User: The target is an ABM domain-containing protein from Pseudomonadota, and the binder is a nanobody.

Target sequence: MGIKFIVAVITTEPAHADAVEQALQAAVPAVRAEPGCIQYDLHRDQSKPGRFVMIEQWSNEQALKAHGEAEAFRKLSALLSGRASLEITDLAKIA

Starting design: QVQLQESGGGLVQPGGSLRLSCAASGFTIFVFRMSWVRQAPGEGREWVSSILVIYSTVYYADSVKGRFTIARDNVKNTLYLLMDSLKSDDTAVYYCARTNIFGSPASWGQGTQVTVSS

How does this design sit on the target?

Model: It spans a surface made of strands and helices. With each chain numbered sequentially, the binder's CDR1 puts Phe30 against target Asp90 and Val31 against Ile88. In CDR2, Ile54 touches target Leu64 and Ile88, Ser56 meets Lys65, and Tyr55 lies among Leu64, His67, Gly68, Phe73 and Ile88.

CDR3 follows a target strand. Its Asn100 rests on Ser85 and Leu86, Ile101 forms a backbone hydrogen bond with Leu86, and Phe102 reaches from that strand to helical Ser77 and Leu80. All structures and binding effects here, however believable, are computed rather than measured.

User: What happens in the mutant with F30K and I101W?

Model: Predicted affinity decreases, so the starting design remains the baseline. Binder Lys30 makes a salt bridge with target Asp90 but also sits near the positive charge of target Lys4. Trp101 still touches target Leu86, yet loses the backbone hydrogen bond and the Ile88 contact, and the nanobody shifts. The bulky ring may disturb the backbone pairing, although either replacement could be responsible.

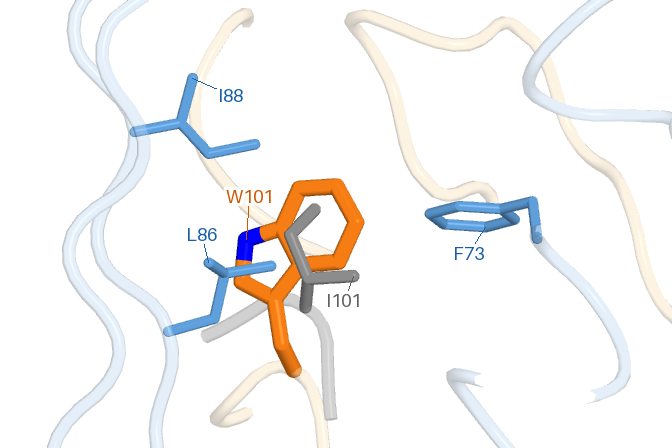
I101W near target Phe73, Leu86 and Ile88, with the old side chain gray, the new one orange and target residues blue. Only one of the repeated predictions is pictured each time, with dashes for its possible hydrogen bonds; the text counts only contacts that most of the models share.

User: What about I101N with F102R?

Model: Predicted affinity decreases sharply. The original side chains cover target Leu80, Leu86 and Ile88, while the mutant has no reliable placement from which to read contacts. Polar and charged groups probably suit these greasy residues poorly.

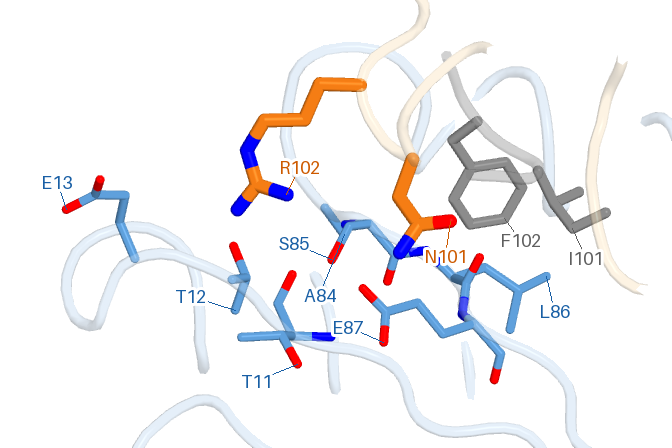
I101N and F102R overlaid on the baseline pose, near target Ala84, Ser85, Leu86 and Glu87.

User: And F30N with F102L?

Model: Predicted affinity increases, and this mutant becomes the baseline. Binder Asn30 hydrogen-bonds to target Asp90, where phenylalanine only rested against it. Leu102 keeps the old ring's contacts with target Ser77, Leu80, Ser85 and Leu86. An amide is a natural partner for a carboxylate, and leucine preserves hydrophobic packing with less bulk, but their contributions cannot be separated.

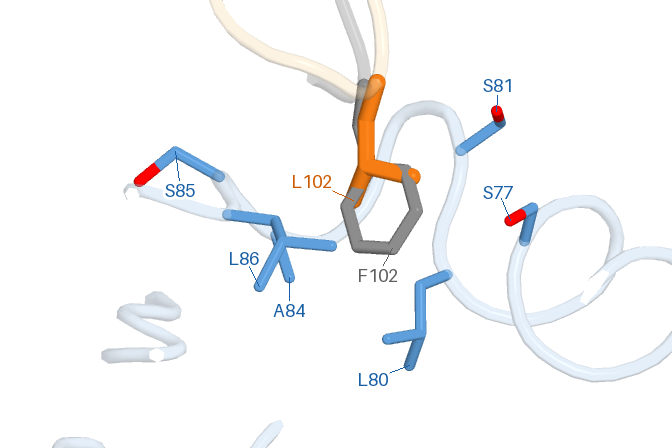
F102L beside target Ser77, Leu80, Ser85 and Leu86.

User: How do Y55W and L102Y fare on that baseline?

Model: They bring a large decrease in predicted affinity. Binder Tyr55 normally fits against target Leu64, His67, Gly68 and Phe73, and Leu102 against Leu80 and Leu86. With both enlarged, no dependable complex emerges. Crowding at either site is a possible cause.

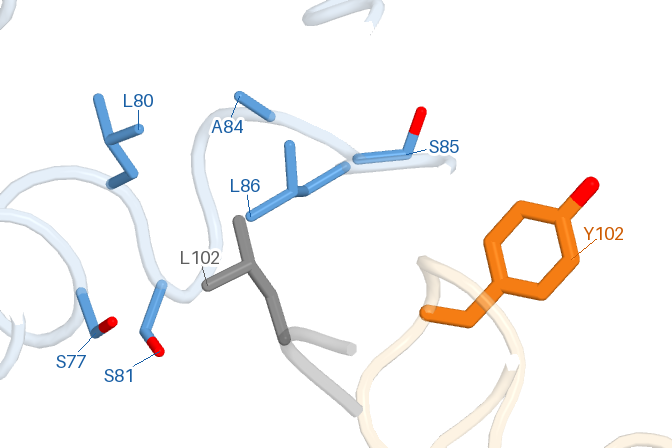
L102Y superimposed on the baseline pose, beside target Ser77, Leu80 and Leu86.

User: What do V31Y and L52I do?

Model: Predicted affinity decreases, and neither is kept. Binder Tyr31 retains valine's contact with target Ile88 and adds Thr89, while residue 52 only grazes target Phe73 in either form. Elsewhere, binder Ile54 loses target Leu64 and Ser56 loses Lys65. Those CDR2 losses may outweigh the added contact.

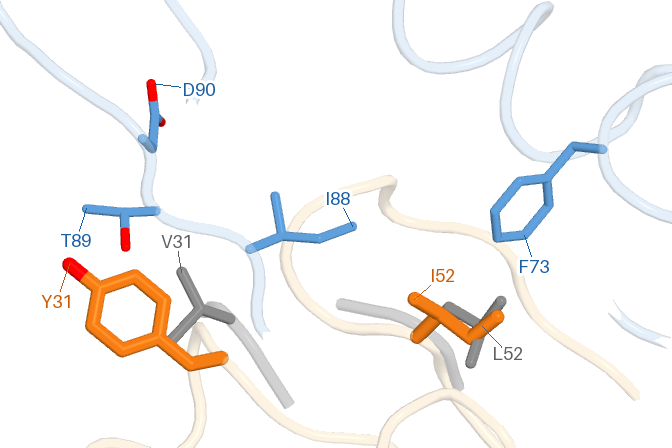
V31Y and L52I with target Phe73, Ile88, Thr89 and Asp90.

User: What does L102V do alone?

Model: Predicted affinity decreases steeply. Binder Leu102 bridges target Ser77 and Leu80 on the helix and Ser85 and Leu86 on the strand, whereas the valine mutant cannot be placed with confidence. Valine is also hydrophobic, but shorter and branched nearer the backbone, which suggests that reach and shape matter here.

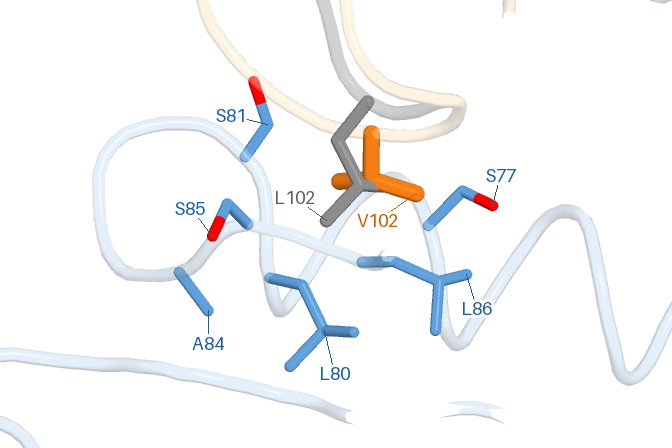
L102V among target Ser77, Leu80, Ser85 and Leu86.

User: How about Y55F together with L102Q?

Model: The result is a large decrease in predicted affinity, with no trustworthy binding arrangement. Binder residue 55 loses its hydroxyl at the site around target His67 and Phe73, and residue 102 brings a polar amide to the spot beside target Leu80 and Leu86. Either could be costly.

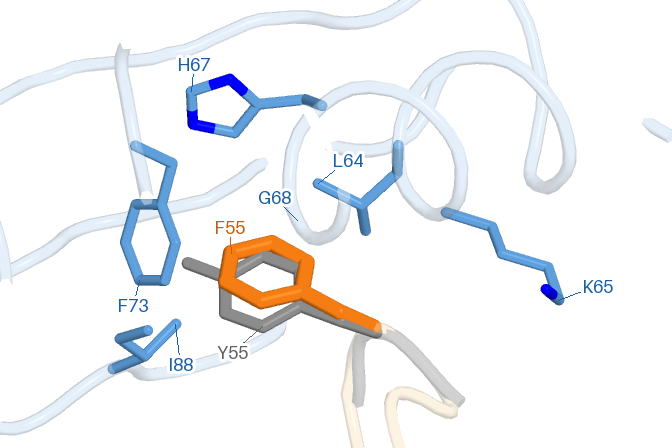
Y55F near target Leu64, His67, Gly68 and Phe73.

User: What comes of I54H and S56R?

Model: Predicted affinity decreases greatly. In the baseline, binder Ile54 touches target Leu64, Ile88 and Asp90, and Ser56 touches Lys65. The mutant's contacts are uncertain, but histidine may be too polar for the first site, and arginine may be repelled by the lysine.

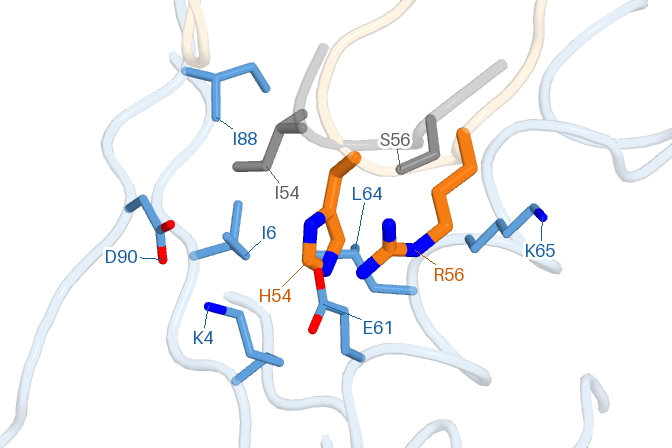
I54H and S56R laid over the baseline pose, with target Leu64, Lys65, Ile88 and Asp90.

User: And S56D with T57V?

Model: This pair increases predicted affinity, and both replacements join the baseline. Binder Asp56 keeps serine's contact with target Lys65 and adds a salt bridge to it. Val57 touches target Glu69, as threonine did, and also Gly68. Charge pairing and extra packing could both help, even though the binder's Arg72 now lies near the similarly charged target Lys65.

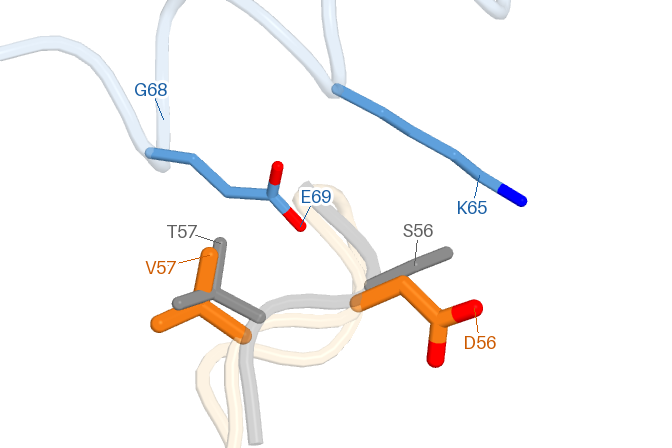
S56D and T57V beside target Lys65, Gly68 and Glu69.

User: What is the effect of Y55F with N100G?

Model: Predicted affinity decreases sharply, and the mutant's position is unresolved. Baseline Asn100 lies against target Ser85 and Leu86 and hydrogen-bonds to the Leu86 backbone. Glycine removes that side chain and may loosen the loop, but the missing hydroxyl of binder Tyr55 could also be to blame.

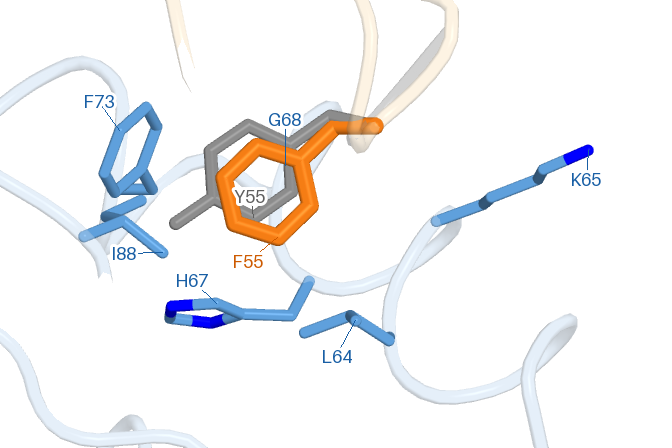
Y55F overlaid on the baseline pose, among target Leu64, Gly68, Phe73 and Ile88.

User: How does the mutant with V31G and L102F compare?

Model: Its predicted affinity decreases, so the baseline stands. Binder Gly31 hardly reaches target Ile88, which valine rested on. Phe102 keeps leucine's partners and adds target Ile10. Other contacts rearrange, with binder Ile54 trading target Leu64 for Ile6, for example. Lost packing at Ile88 may explain the result, though the larger ring could contribute despite its added contact.

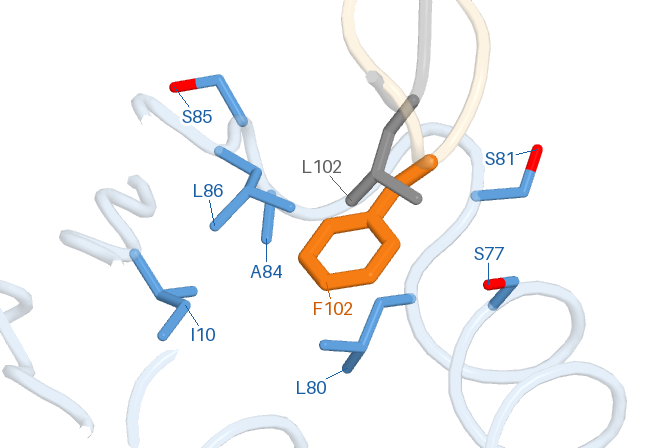
L102F with target Ile10, Ser77, Leu80 and Leu86.

User: What about Y55N and D56Q?

Model: A large decrease in predicted affinity follows, with no convincing docked structure. Asparagine probably cannot cover target Leu64, Phe73 and Ile88 as the tyrosine ring does, and glutamine lacks the charge for the salt bridge to target Lys65.

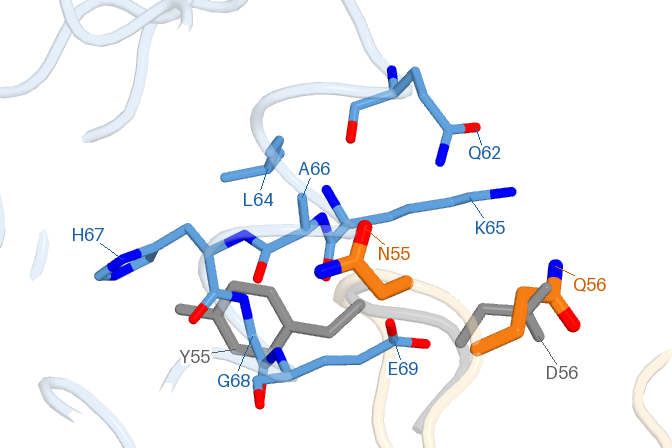
Y55N and D56Q superimposed on the baseline pose, near target Leu64, Lys65, His67 and Gly68.

User: And N30S with V57G?

Model: Predicted affinity decreases greatly here too. Binder Asn30 hydrogen-bonds to target Asp90, and Val57 rests on Gly68 and Glu69. No reliable contacts are available for the mutant, but serine may be too short for that bond, and glycine has no side chain to pack.

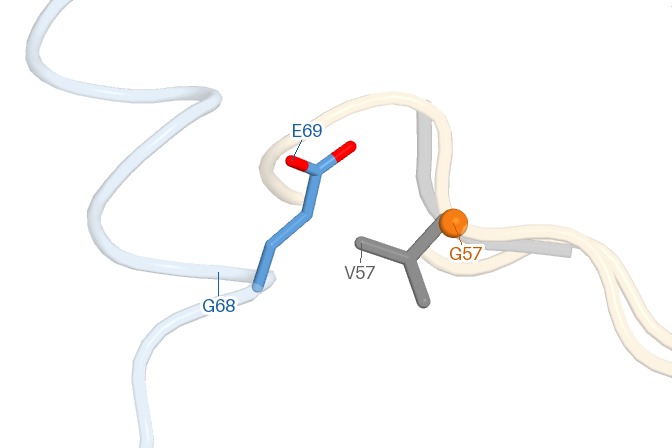
V57G laid over the baseline pose, beside target Gly68 and Glu69.

User: What happens with Y55L and N100Y?

Model: Together they decrease predicted affinity steeply and leave the binding geometry in doubt. The binder loses its ring beside target Phe73 and gains a bulky one where Asn100 bonded to the target's Leu86 backbone. A poor fit at either place is plausible.

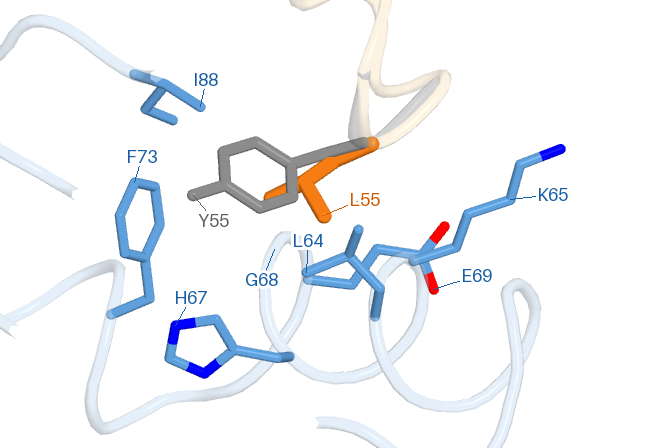
Y55L overlaid on the baseline pose, near target Leu64, Gly68, Phe73 and Ile88.

User: How does Y55F fare with N100V?

Model: Predicted affinity again decreases sharply, without a credible placement. Valine's side chain cannot hydrogen-bond to target Leu86, and phenylalanine offers target Leu64 and Phe73 a ring without the hydroxyl. Each mutant containing Y55F fares badly, hinting that the hydroxyl matters. However, each carries a second replacement, and the contacts reveal no hydrogen bond for that group.

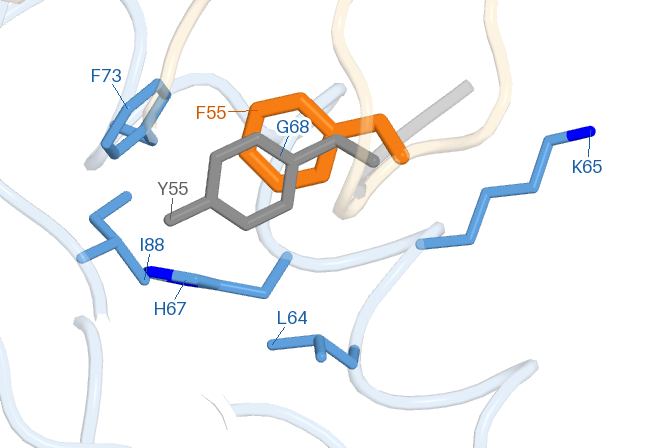
Y55F beside target Leu64, His67, Phe73 and Ile88.

User: What does N100D do by itself?

Model: It increases predicted affinity and is carried into the baseline. Binder Asp100 keeps the contact with target Ser85 and the hydrogen bond to the Leu86 backbone, although it no longer packs against Leu86. Its similarity in shape to asparagine probably preserves the fit. The gain belongs to this replacement, but the contacts do not explain it.

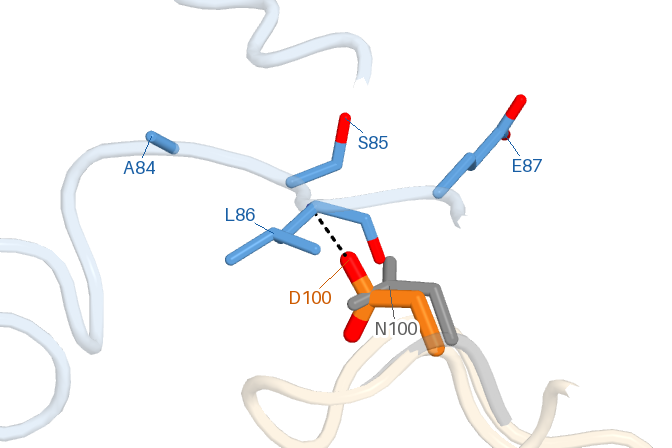
N100D alongside target Ala84, Ser85, Leu86 and Glu87.

User: What about Y55E with V57K?

Model: There is a large decrease in predicted affinity, and no well-defined complex. Lysine might seem a good partner for target Glu69, which binder Val57 touches, but target Lys65 is also nearby. Meanwhile, glutamate puts a charge where Tyr55 covers hydrophobic target residues, which could overwhelm any benefit.

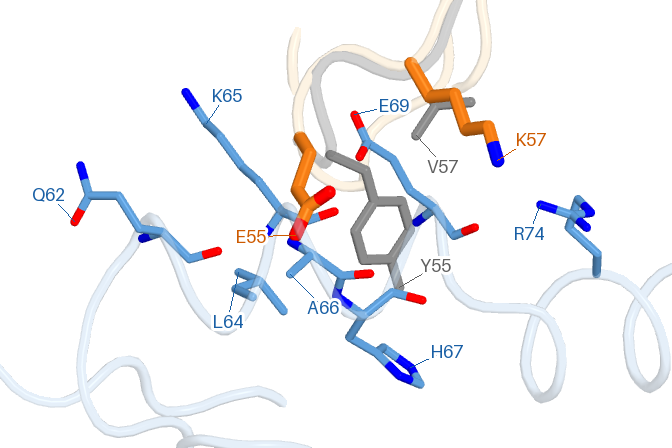
Y55E and V57K superimposed on the baseline pose, with target Leu64, Lys65, His67 and Glu69.

User: And Y55L alone?

Model: Predicted affinity decreases greatly. Binder Tyr55 touches target Leu64, His67, Gly68, Phe73 and Ile88, and replacing it with leucine is enough to make the whole placement unreliable. Hydrophobic character alone seems insufficient, so the site probably favors tyrosine's length, flat ring or hydroxyl.

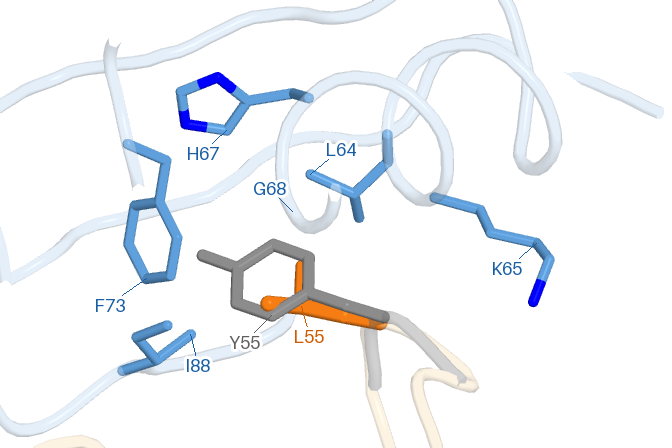
Y55L among target Leu64, His67, Gly68, Phe73 and Ile88.

User: What does Y55E do alone?

Model: It also decreases predicted affinity sharply, so tyrosine stays. The mutant's contacts cannot be assigned, but glutamate would give up the ring's broad packing and bring a carboxylate toward target Leu64, Phe73 and Ile88. Stripping water from a charge in such surroundings is usually costly.

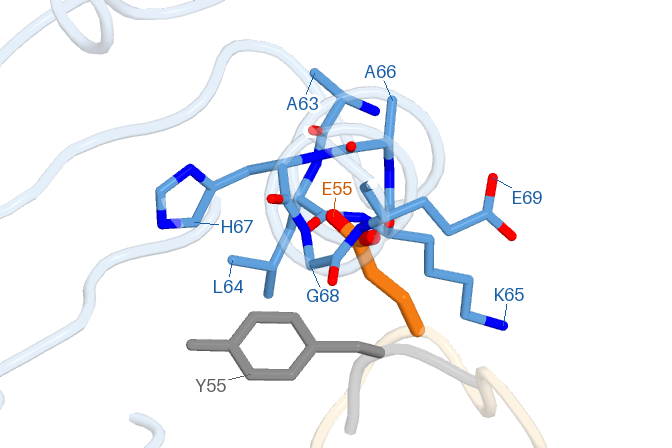
Y55E laid over the baseline pose, near target Leu64, Lys65, His67 and Gly68.

User: Which design ranks highest overall?

Model: The one carrying F30N, S56D, T57V, N100D and F102L. Its predicted affinity is far higher than the starting design's, and its interface is modelled with confidence.

Final design: QVQLQESGGGLVQPGGSLRLSCAASGFTINVFRMSWVRQAPGEGREWVSSILVIYDVVYYADSVKGRFTIARDNVKNTLYLLMDSLKSDDTAVYYCARTDILGSPASWGQGTQVTVSS

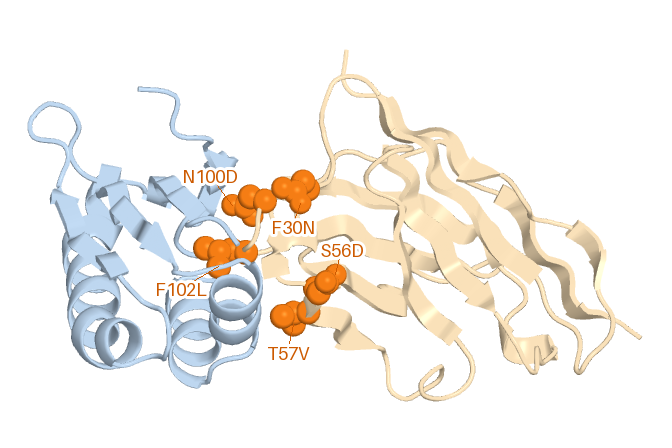
The whole final complex, with the target pale blue, the binder pale orange and side chains that differ from the start as orange spheres.

User: What does this target want from a binder?

Model: The predictions favor a closely fitted, largely hydrophobic center. The clearest evidence is for binder Tyr55, against target Leu64, Phe73 and Ile88, and for a hydrophobic residue at 102 long enough to span target Leu80 and Leu86. Leucine fills that role in the best design, and phenylalanine is tolerated. Binder Val31, Ile54 and Ile101 surround target Ile88, with Ile101 also pairing with the Leu86 backbone, although these positions are only varied alongside others.

Around that center, the predictions favor compact side chains matched to their neighbors. Binder Asp100, beside target Ser85 and Leu86, helps on its own. Asn30 facing target Asp90, Asp56 facing Lys65, and Val57 over Gly68 and Glu69 each arrive as part of a favorable pair.

They argue against replacing binder Tyr55 or shortening residue 102 to valine. Less directly, the paired replacements warn against polar or charged side chains at 54, 101 and 102, a positive charge facing target Lys65, glycine where a side chain makes contact, and bulk that disturbs CDR3's backbone pairing with the target strand.